Target, the transcriptional regulator MraZ from Alphaproteobacteria: MFLSSVTNKVDAKGRVSVPADFRNVVAGSGFDGIVVWPSFDGQYLEGGGMALMEEYQRSLDALDYYDEGRIAMQRAIFAASRPLQFDTGGRISLPKDLHDYAGLNGHVTFVGLGRRFEIWSPAAHEAKAEQMRKLAREHRHRLRPAGAASVSGGEGA

Starting design, an 87-residue minibinder: DEEDDLPPDTEPAKKVVKRQLKTIDKLLEIFEKKLKKAEKDGDKKKAEKADGLVDALEQLERVLKKNGDKEERKFARWQLKYIAQEQ

Structure prediction before any mutation:
């Protein structure tokens, strides 16, 4: 799983080190790299391994052939995605249009989200993180393990 | 799709990669021309879209030239299908 947040420096040619833990997630997938695309939801990038792309293709194949959402998502994800190979140092070359889309300026923050990750400018991520922490607090109850909070015999939850 | 399952470094797999690279070259020519026209016309949105497709194709080309493994050929088949729809 893609976990944790790491901020790394982008060099003058748009190359940036991908966190070792993220590289380990995609190791053995048959592609020594990550797949990245511009997000629909804001000026940041989304990404994952090739396994994620297979998962997305399966999910889209389950939709009706003429579904407009299916067509839009195929174009927004598959046509817009970039396969970014690791160099020998574990870096990727980030294309200029993706760099500009995410407003990157010398540093990027990788954000692990389980089956996928995001790439943000540090400032934009910090601003969004406060909003997202508030929303997550409002939905915290959806994560409670079944039965874990209750003890039979009169203990309050 | 049987072609996705071909072992790497076999002649059938190399033939698939060669076909995919030829398709990439054709699409690059098309979208590079569209990019130049959009820049000449001052159409910033069309220029940015064409530039993004050129970059996507160039990166796919690099991936396929390096290994051309099963997963890379499968991804190329999907991506080229959807990029071709942007002609």

The binder meets MraZ with its second and third helices. Helix 2 lies along a target strand running from Arg82 to Gln85. Helix 3 covers a hydrophobic patch that includes target Val35, Met50, Met53, Phe78 and Pro83, bordered by charged Glu54 and Arg75. A target loop carrying Gly30 and Phe31 lies near the turn between these helices.

All structures and outcomes here are computed predictions, plausible but untested by experiment. Each candidate is made from, and compared with, the best design so far, called the template.

## Candidate 1: Gly52

What happens on mutating binder glycine 52, which makes a backbone hydrogen bond to target Arg82, to aspartate?

Result: The mutation is predicted to diminish binding, and the template stays. No reliable bound arrangement emerges. Although aspartate could pair with arginine, there may be little room for a side chain here.

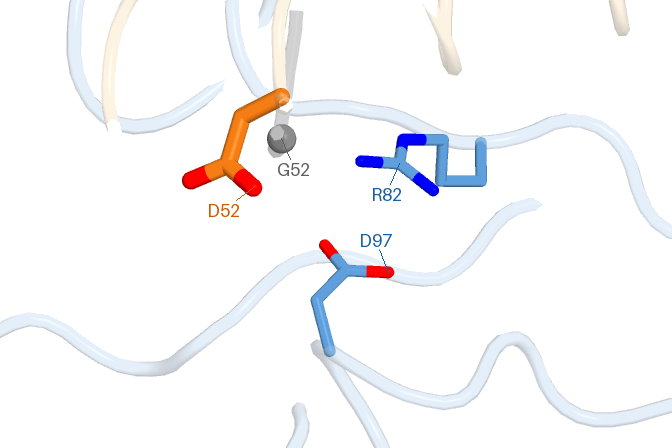
Glycine 52 to aspartate near target Arg82 and Asp97, with the old residue gray, the new one orange and target residues blue. These views use one predicted model apiece and draw its polar contacts as dashes; the text counts only contacts that most of the models share.

## Candidate 2: Ile83

Binder Ile83, in helix 3, rests against target Ala79. What does isoleucine 83 to phenylalanine do?

Result: It is predicted to diminish binding and is set aside. The new contacts are uncertain, but a rigid aromatic ring may be too large for the space beside Ala79.

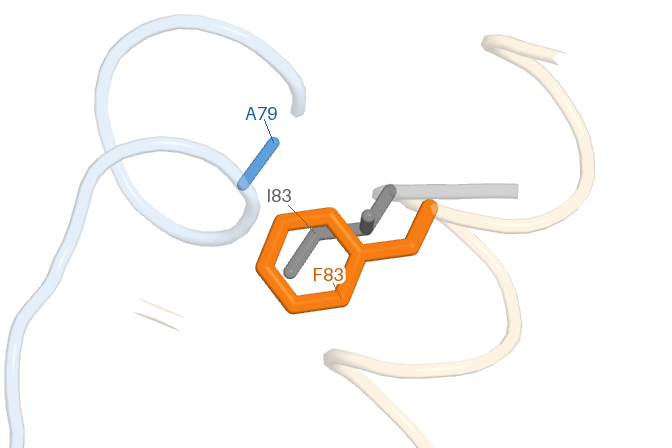
Isoleucine 83 to phenylalanine, overlaid on the template beside target Ala79.

## Candidate 3: Tyr82

Binder Tyr82 hydrogen-bonds to target Gln74 and lies against it, Phe78 and Ala79. How does tyrosine 82 to valine fare?

Result: Valine is predicted to diminish binding, so tyrosine stays. The binder cannot be placed with confidence. Valine lacks the hydroxyl and probably cannot reach across the surface that the ring covers.

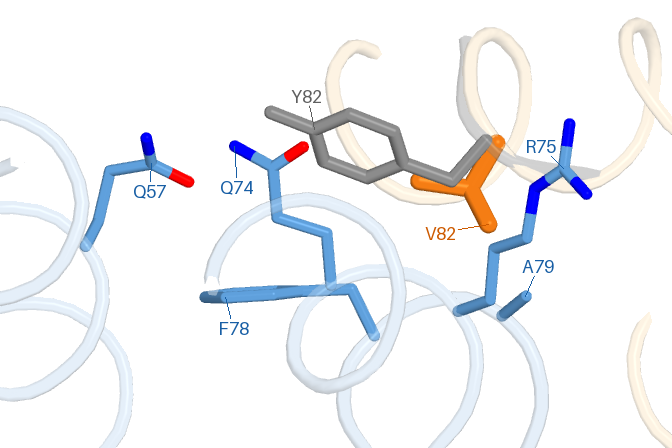
Tyrosine 82 to valine, overlaid on the template near target Gln74, Phe78 and Ala79.

## Candidate 4: Ala56 and Tyr82

What if binder alanine 56 to tryptophan accompanies tyrosine 82 to serine? The alanine, in helix 2, touches target Arg82, while the tyrosine meets Gln74, Phe78 and Ala79.

Result: The pair is predicted to diminish binding and is dropped. Neither new residue has dependable contacts. Crowding by tryptophan or loss of the tyrosine ring could each be responsible.

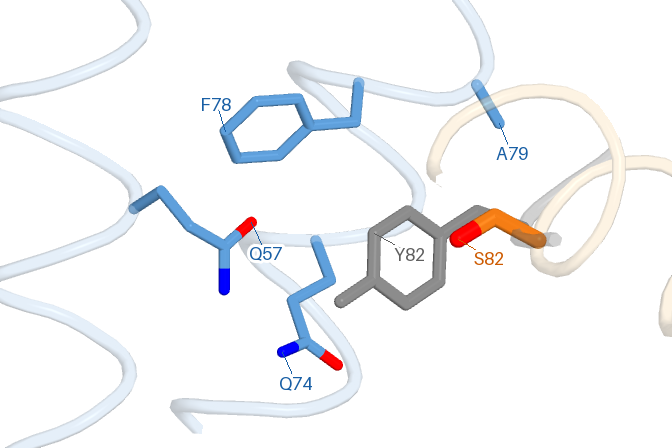
Tyrosine 82 to serine, overlaid on the template near target Gln74, Phe78 and Ala79.

## Candidate 5: Asp55 and Tyr82

Binder Asp55 sits near the like charge of target Asp97, and binder Tyr82 bonds to target Gln74. What follows from aspartate 55 to phenylalanine with tyrosine 82 to lysine?

Result: Together they are predicted to diminish binding, leaving the template unchanged. The bound geometry is unclear. Losing the ring may outweigh any relief of charge repulsion, though the phenylalanine could also be at fault.

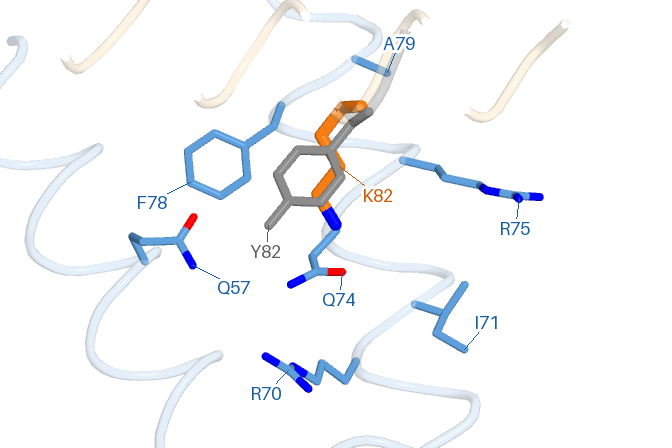
Tyrosine 82 to lysine, overlaid on the template near target Gln74, Arg75 and Phe78.

## Candidate 6: Glu29 and Arg62

How does the binder respond to glutamate 29 to lysine plus arginine 62 to lysine? Glu29, in helix 1, has no lasting target contact, and Arg62, in helix 2, only grazes target Gln85.

Result: This combination is predicted to boost binding greatly, and it becomes the template. Lys29 still makes no stable contact, and Lys62 still just brushes Gln85. Elsewhere, binder Leu53, Asp55 and Gln59 gain contacts with target Ala79, Arg82 and Leu84, respectively. The lysines' own contacts do not explain the gain; one or both may indirectly help helix 2 settle.

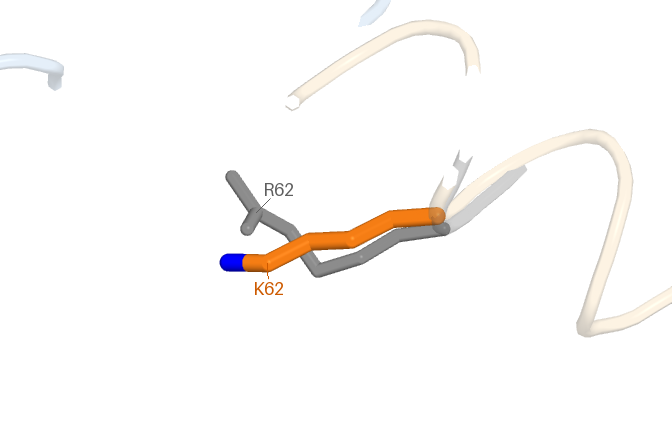
Arginine 62 to lysine, with no target residue near enough to draw.

## Candidate 7: Lys62 and Glu72

Binder Lys62 skims target Gln85, and binder Glu72, in helix 3, leans on target Phe31. What comes of lysine 62 to arginine with glutamate 72 to arginine?

Result: These mutations are predicted to diminish binding sharply, and neither is kept. No trustworthy placement emerges. A longer, oppositely charged residue at 72 may fit poorly by the target loop, but restoring Arg62 could also contribute.

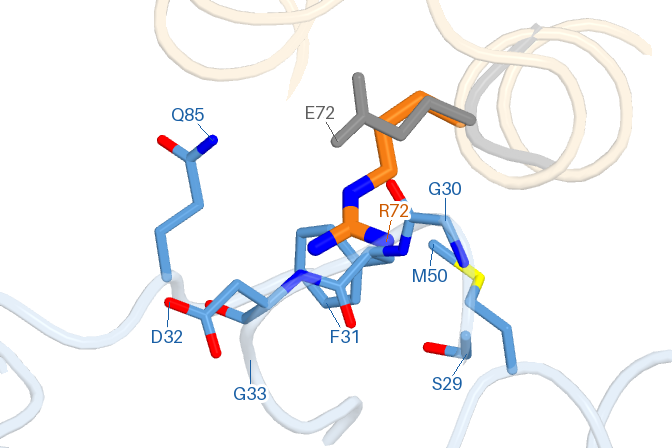
Glutamate 72 to arginine, overlaid on the template near target Gly30, Phe31 and Asp32.

## Candidate 8: Phe75

In the template, binder Phe75 nestles among target Val35, Met50, Met53, Phe78 and Pro83. What is the effect of phenylalanine 75 to glutamate?

Result: Glutamate is predicted to diminish binding severely and is rejected. Its contacts cannot be assigned, but burying a charge among these nonpolar groups would likely cost hydration without supplying a partner.

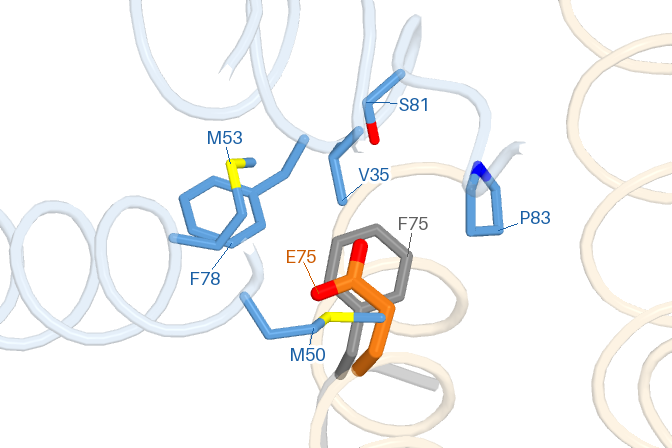
Phenylalanine 75 to glutamate, overlaid on the template among target Val35, Met50, Met53 and Pro83.

## Candidate 9: Lys74

Binder Lys74 forms a salt bridge with target Glu54. What about lysine 74 to histidine?

Result: Lysine stays, because histidine is predicted to diminish binding greatly. The complex is no longer modelled with confidence. Shorter and mostly uncharged at neutral pH, histidine probably cannot maintain the bridge.

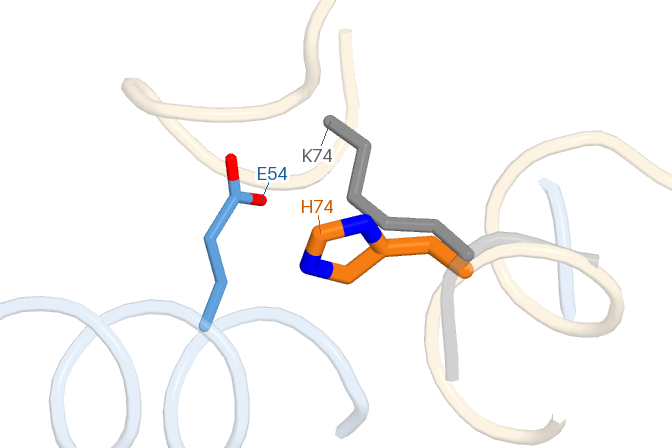
Lysine 74 to histidine, overlaid on the template opposite target Glu54.

## Candidate 10: Glu72

What does binder glutamate 72 to aspartate do at the contact with target Phe31?

Result: The change is predicted to diminish binding steeply and is discarded. The new contacts are unresolved. Since the charge is the same, length seems to matter: glutamate's extra methylene may reach the ring, and glutamate also suits a helix better.

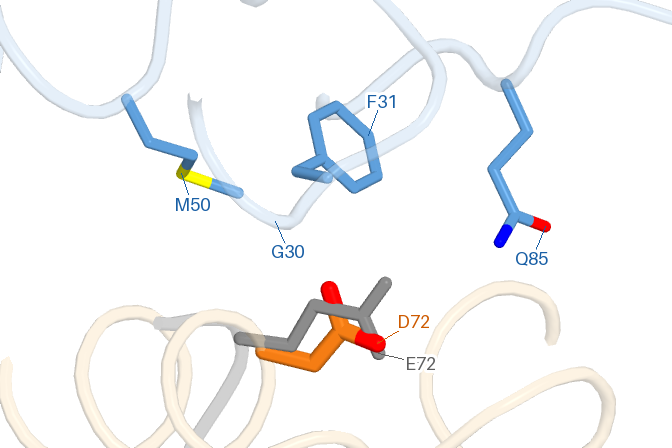
Glutamate 72 to aspartate near target Gly30, Phe31, Met50 and Gln85.

## Candidate 11: Phe75

How does binder phenylalanine 75 to lysine fare in the patch formed by target Val35, Met50, Met53, Phe78 and Pro83?

Result: It is predicted to diminish binding by a wide margin, so phenylalanine remains. No convincing complex appears. With both charges faring badly, the likely requirement is a nonpolar side chain.

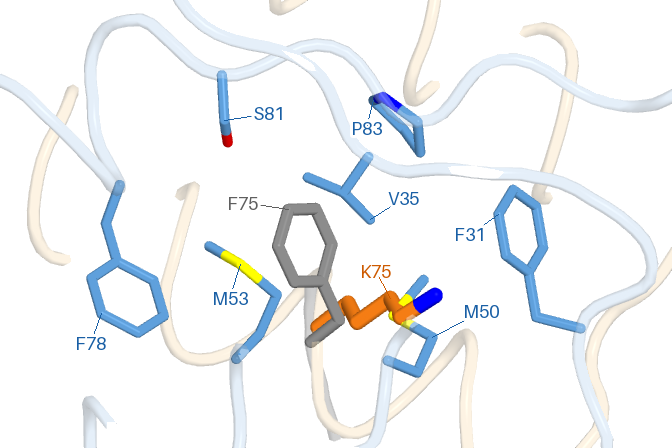
Phenylalanine 75 to lysine, overlaid on the template among target Val35, Met50, Met53 and Phe78.

## Candidate 12: Asp4

Binder Asp4 lies in a loop near the N-terminus, without consistent target contact. What follows from aspartate 4 to glutamate?

Result: Predicted binding is essentially unchanged, and the template stands. Glu4 finds no steady partner either, which probably makes its extra length irrelevant.

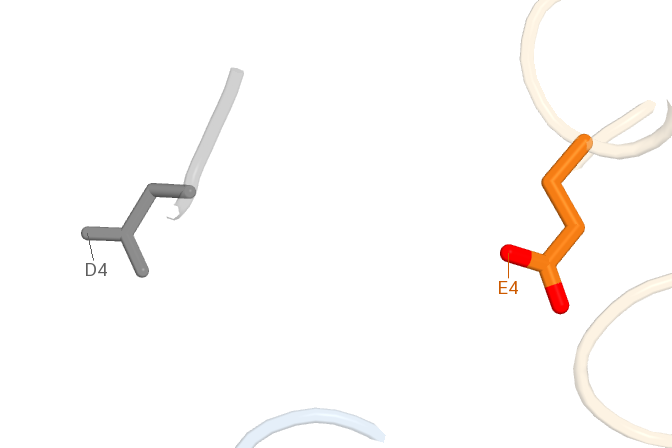
Aspartate 4 to glutamate, with the binders superimposed and no target residue close enough to show.

## Candidate 13: Asp4

At that same position outside the interface, what does binder aspartate 4 to proline do?

Result: Binding is expected to stay about level, and aspartate is retained. Pro4 does not engage the target, while binder Leu53 loses its contact with target Ala79. The loop apparently tolerates a stiffer backbone, and the Leu53 contact seems dispensable.

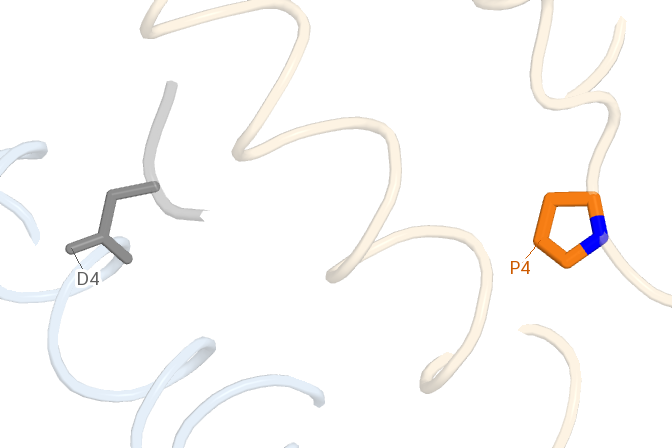
Aspartate 4 to proline, with the binders superimposed and no target residue within drawing range.

## Candidate 14: Asp69

Binder Asp69, in the turn between helices 2 and 3, makes only glancing contact with target Gly30. What happens with aspartate 69 to serine?

Result: Serine is predicted to boost binding strongly and joins the template. It sits against Gly30 and hydrogen-bonds to its backbone, although binder Ala56 loses contact with target Arg82. A small, neutral hydroxyl can probably approach this backbone more easily than a heavily hydrated carboxylate.

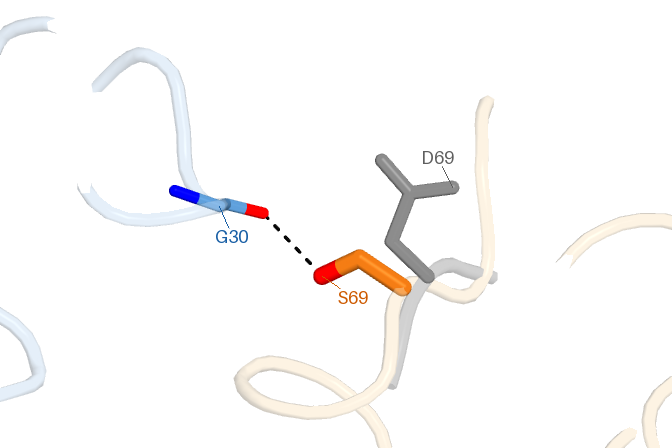
Aspartate 69 to serine beside target Gly30.

## Candidate 15: Leu60 and Val63

In helix 2, binder Leu60 touches target Pro83, and binder Val63 touches target Phe31, Pro83 and Gln85. What do leucine 60 to tyrosine and valine 63 to threonine do together?

Result: They are predicted to diminish binding substantially and are not carried forward. The binder's position becomes uncertain. Both put hydroxyls into a largely nonpolar contact, and tyrosine adds bulk, so either could be the cause.

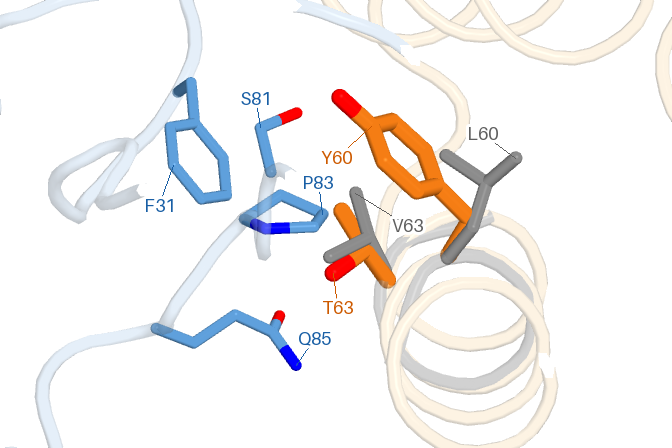
Leucine 60 to tyrosine and valine 63 to threonine, overlaid on the template near target Phe31, Pro83 and Gln85.

## Candidate 16: Leu60 and Lys62

What of binder leucine 60 to glutamine with lysine 62 to glycine? The leucine rests on target Pro83, while the lysine scarcely reaches target Gln85.

Result: This pairing is predicted to diminish binding heavily, and the template holds. No contacts can be read reliably. Glutamine may spoil the nonpolar fit, and glycine may loosen helix 2, but their effects cannot be separated.

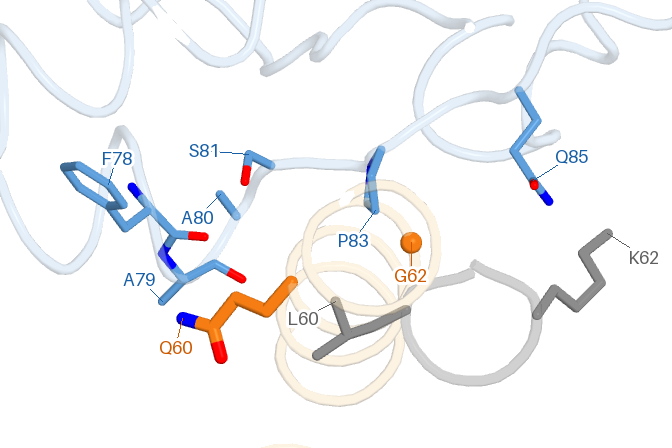
Leucine 60 to glutamine and lysine 62 to glycine, overlaid on the template near target Ser81, Pro83 and Gln85.

## Candidate 17: Gln59 and Glu86

Binder Gln59 lies against target Pro83 and Leu84, and binder Glu86 touches target Arg75 and forms a salt bridge with it. How do glutamine 59 to serine and glutamate 86 to glutamine fare?

Result: The two are predicted to diminish binding and are left out. Ser59 touches target Arg82 instead, and Gln86 stays against Arg75 without the bridge. Binder Asp55 loses the template's salt bridge to target Arg82 and its contact with Pro95, and binder Ser69 no longer sits snugly on target Gly30. New contacts from binder Lys66 to target Gln85 and binder Glu71 to target Met50 apparently fail to offset these losses.

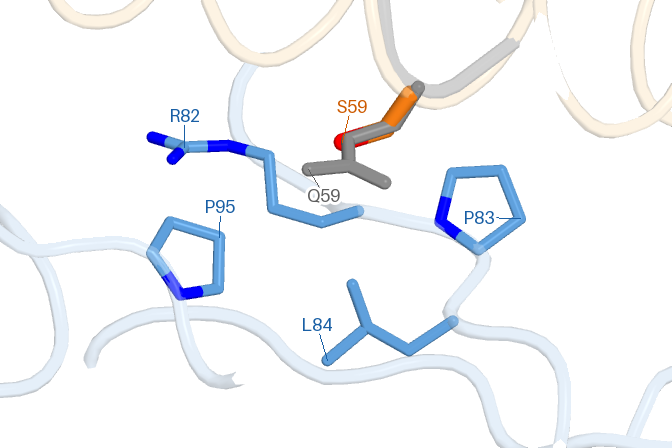
Glutamine 59 to serine near target Arg82, Pro83, Leu84 and Pro95.

## Candidate 18: Leu60

What does binder leucine 60 to phenylalanine do at the contact with target Pro83?

Result: Phenylalanine is predicted to diminish binding greatly, so leucine stays. The binder shifts, and Phe60 makes no lasting target contact. Binder Asp55, Gln59 and Phe75 lose touch with target Pro95, Leu84 and Pro83, respectively. Hydrophobicity alone seems insufficient here; leucine's size and shape probably matter too.

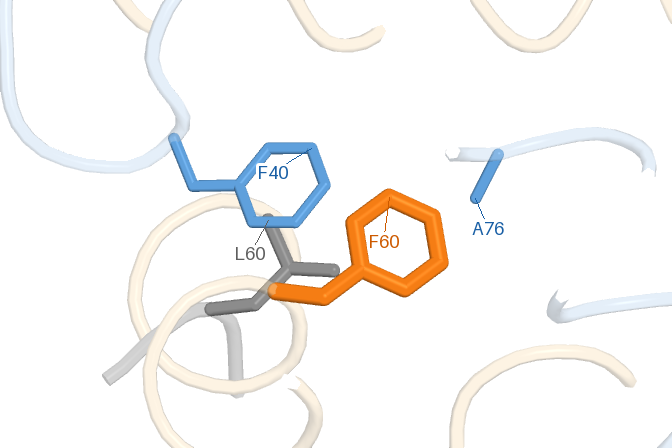
Leucine 60 to phenylalanine, with the template laid onto the new pose and target Phe40 and Ala76 drawn.

## Which design ranks highest?

Candidate 14 is the best overall, carrying glutamate 29 to lysine, arginine 62 to lysine and aspartate 69 to serine. Together these are predicted to boost binding far beyond the starting design, and the interface is modelled with confidence.

Its sequence: DEEDDLPPDTEPAKKVVKRQLKTIDKLLKIFEKKLKKAEKDGDKKKAEKADGLVDALEQLEKVLKKNGSKEERKFARWQLKYIAQEQ

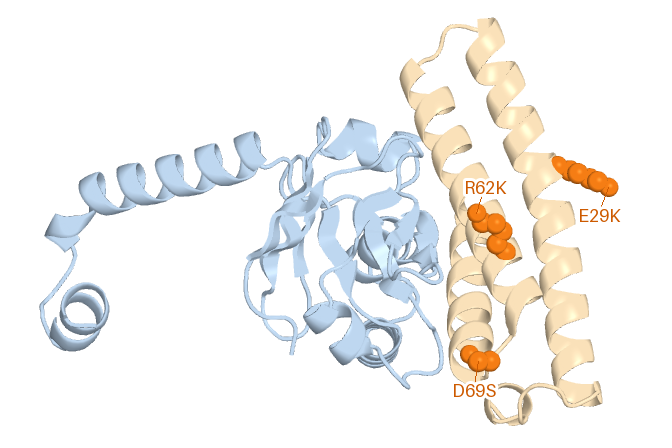
The final complex, with the target pale blue, the binder pale orange and side chains that differ from the start as orange spheres.

## What does MraZ want from a binder?

The predictions favor a closely fitted nonpolar center, with binder Phe75 against target Val35, Met50, Met53 and Pro83, a leucine at binder position 60 on Pro83, and binder Ile83 on target Ala79. Binder Tyr82 adds a broad ring and, in the best design, a hydrogen bond to target Gln57. Binder Val63, Trp78 and Gln79 also line the interface, though none is tested alone.

Around that center, they favor polar groups of suitable reach: binder Lys74 paired with target Glu54, binder Glu72 against target Phe31, and a small hydroxyl at binder position 69 for the backbone of target Gly30. Salt bridges from binder Asp55 and Glu86 to target Arg82 and Arg75 appear useful, on less direct evidence. Binder Lys29 and Lys62 are favored as a pair, for reasons that remain unclear.

On the binder, the predictions argue against a charge at 75, an aromatic ring at 60 or 83, aspartate in place of Gly52, shorter side chains at 72 or 74, and removal of the ring at 82.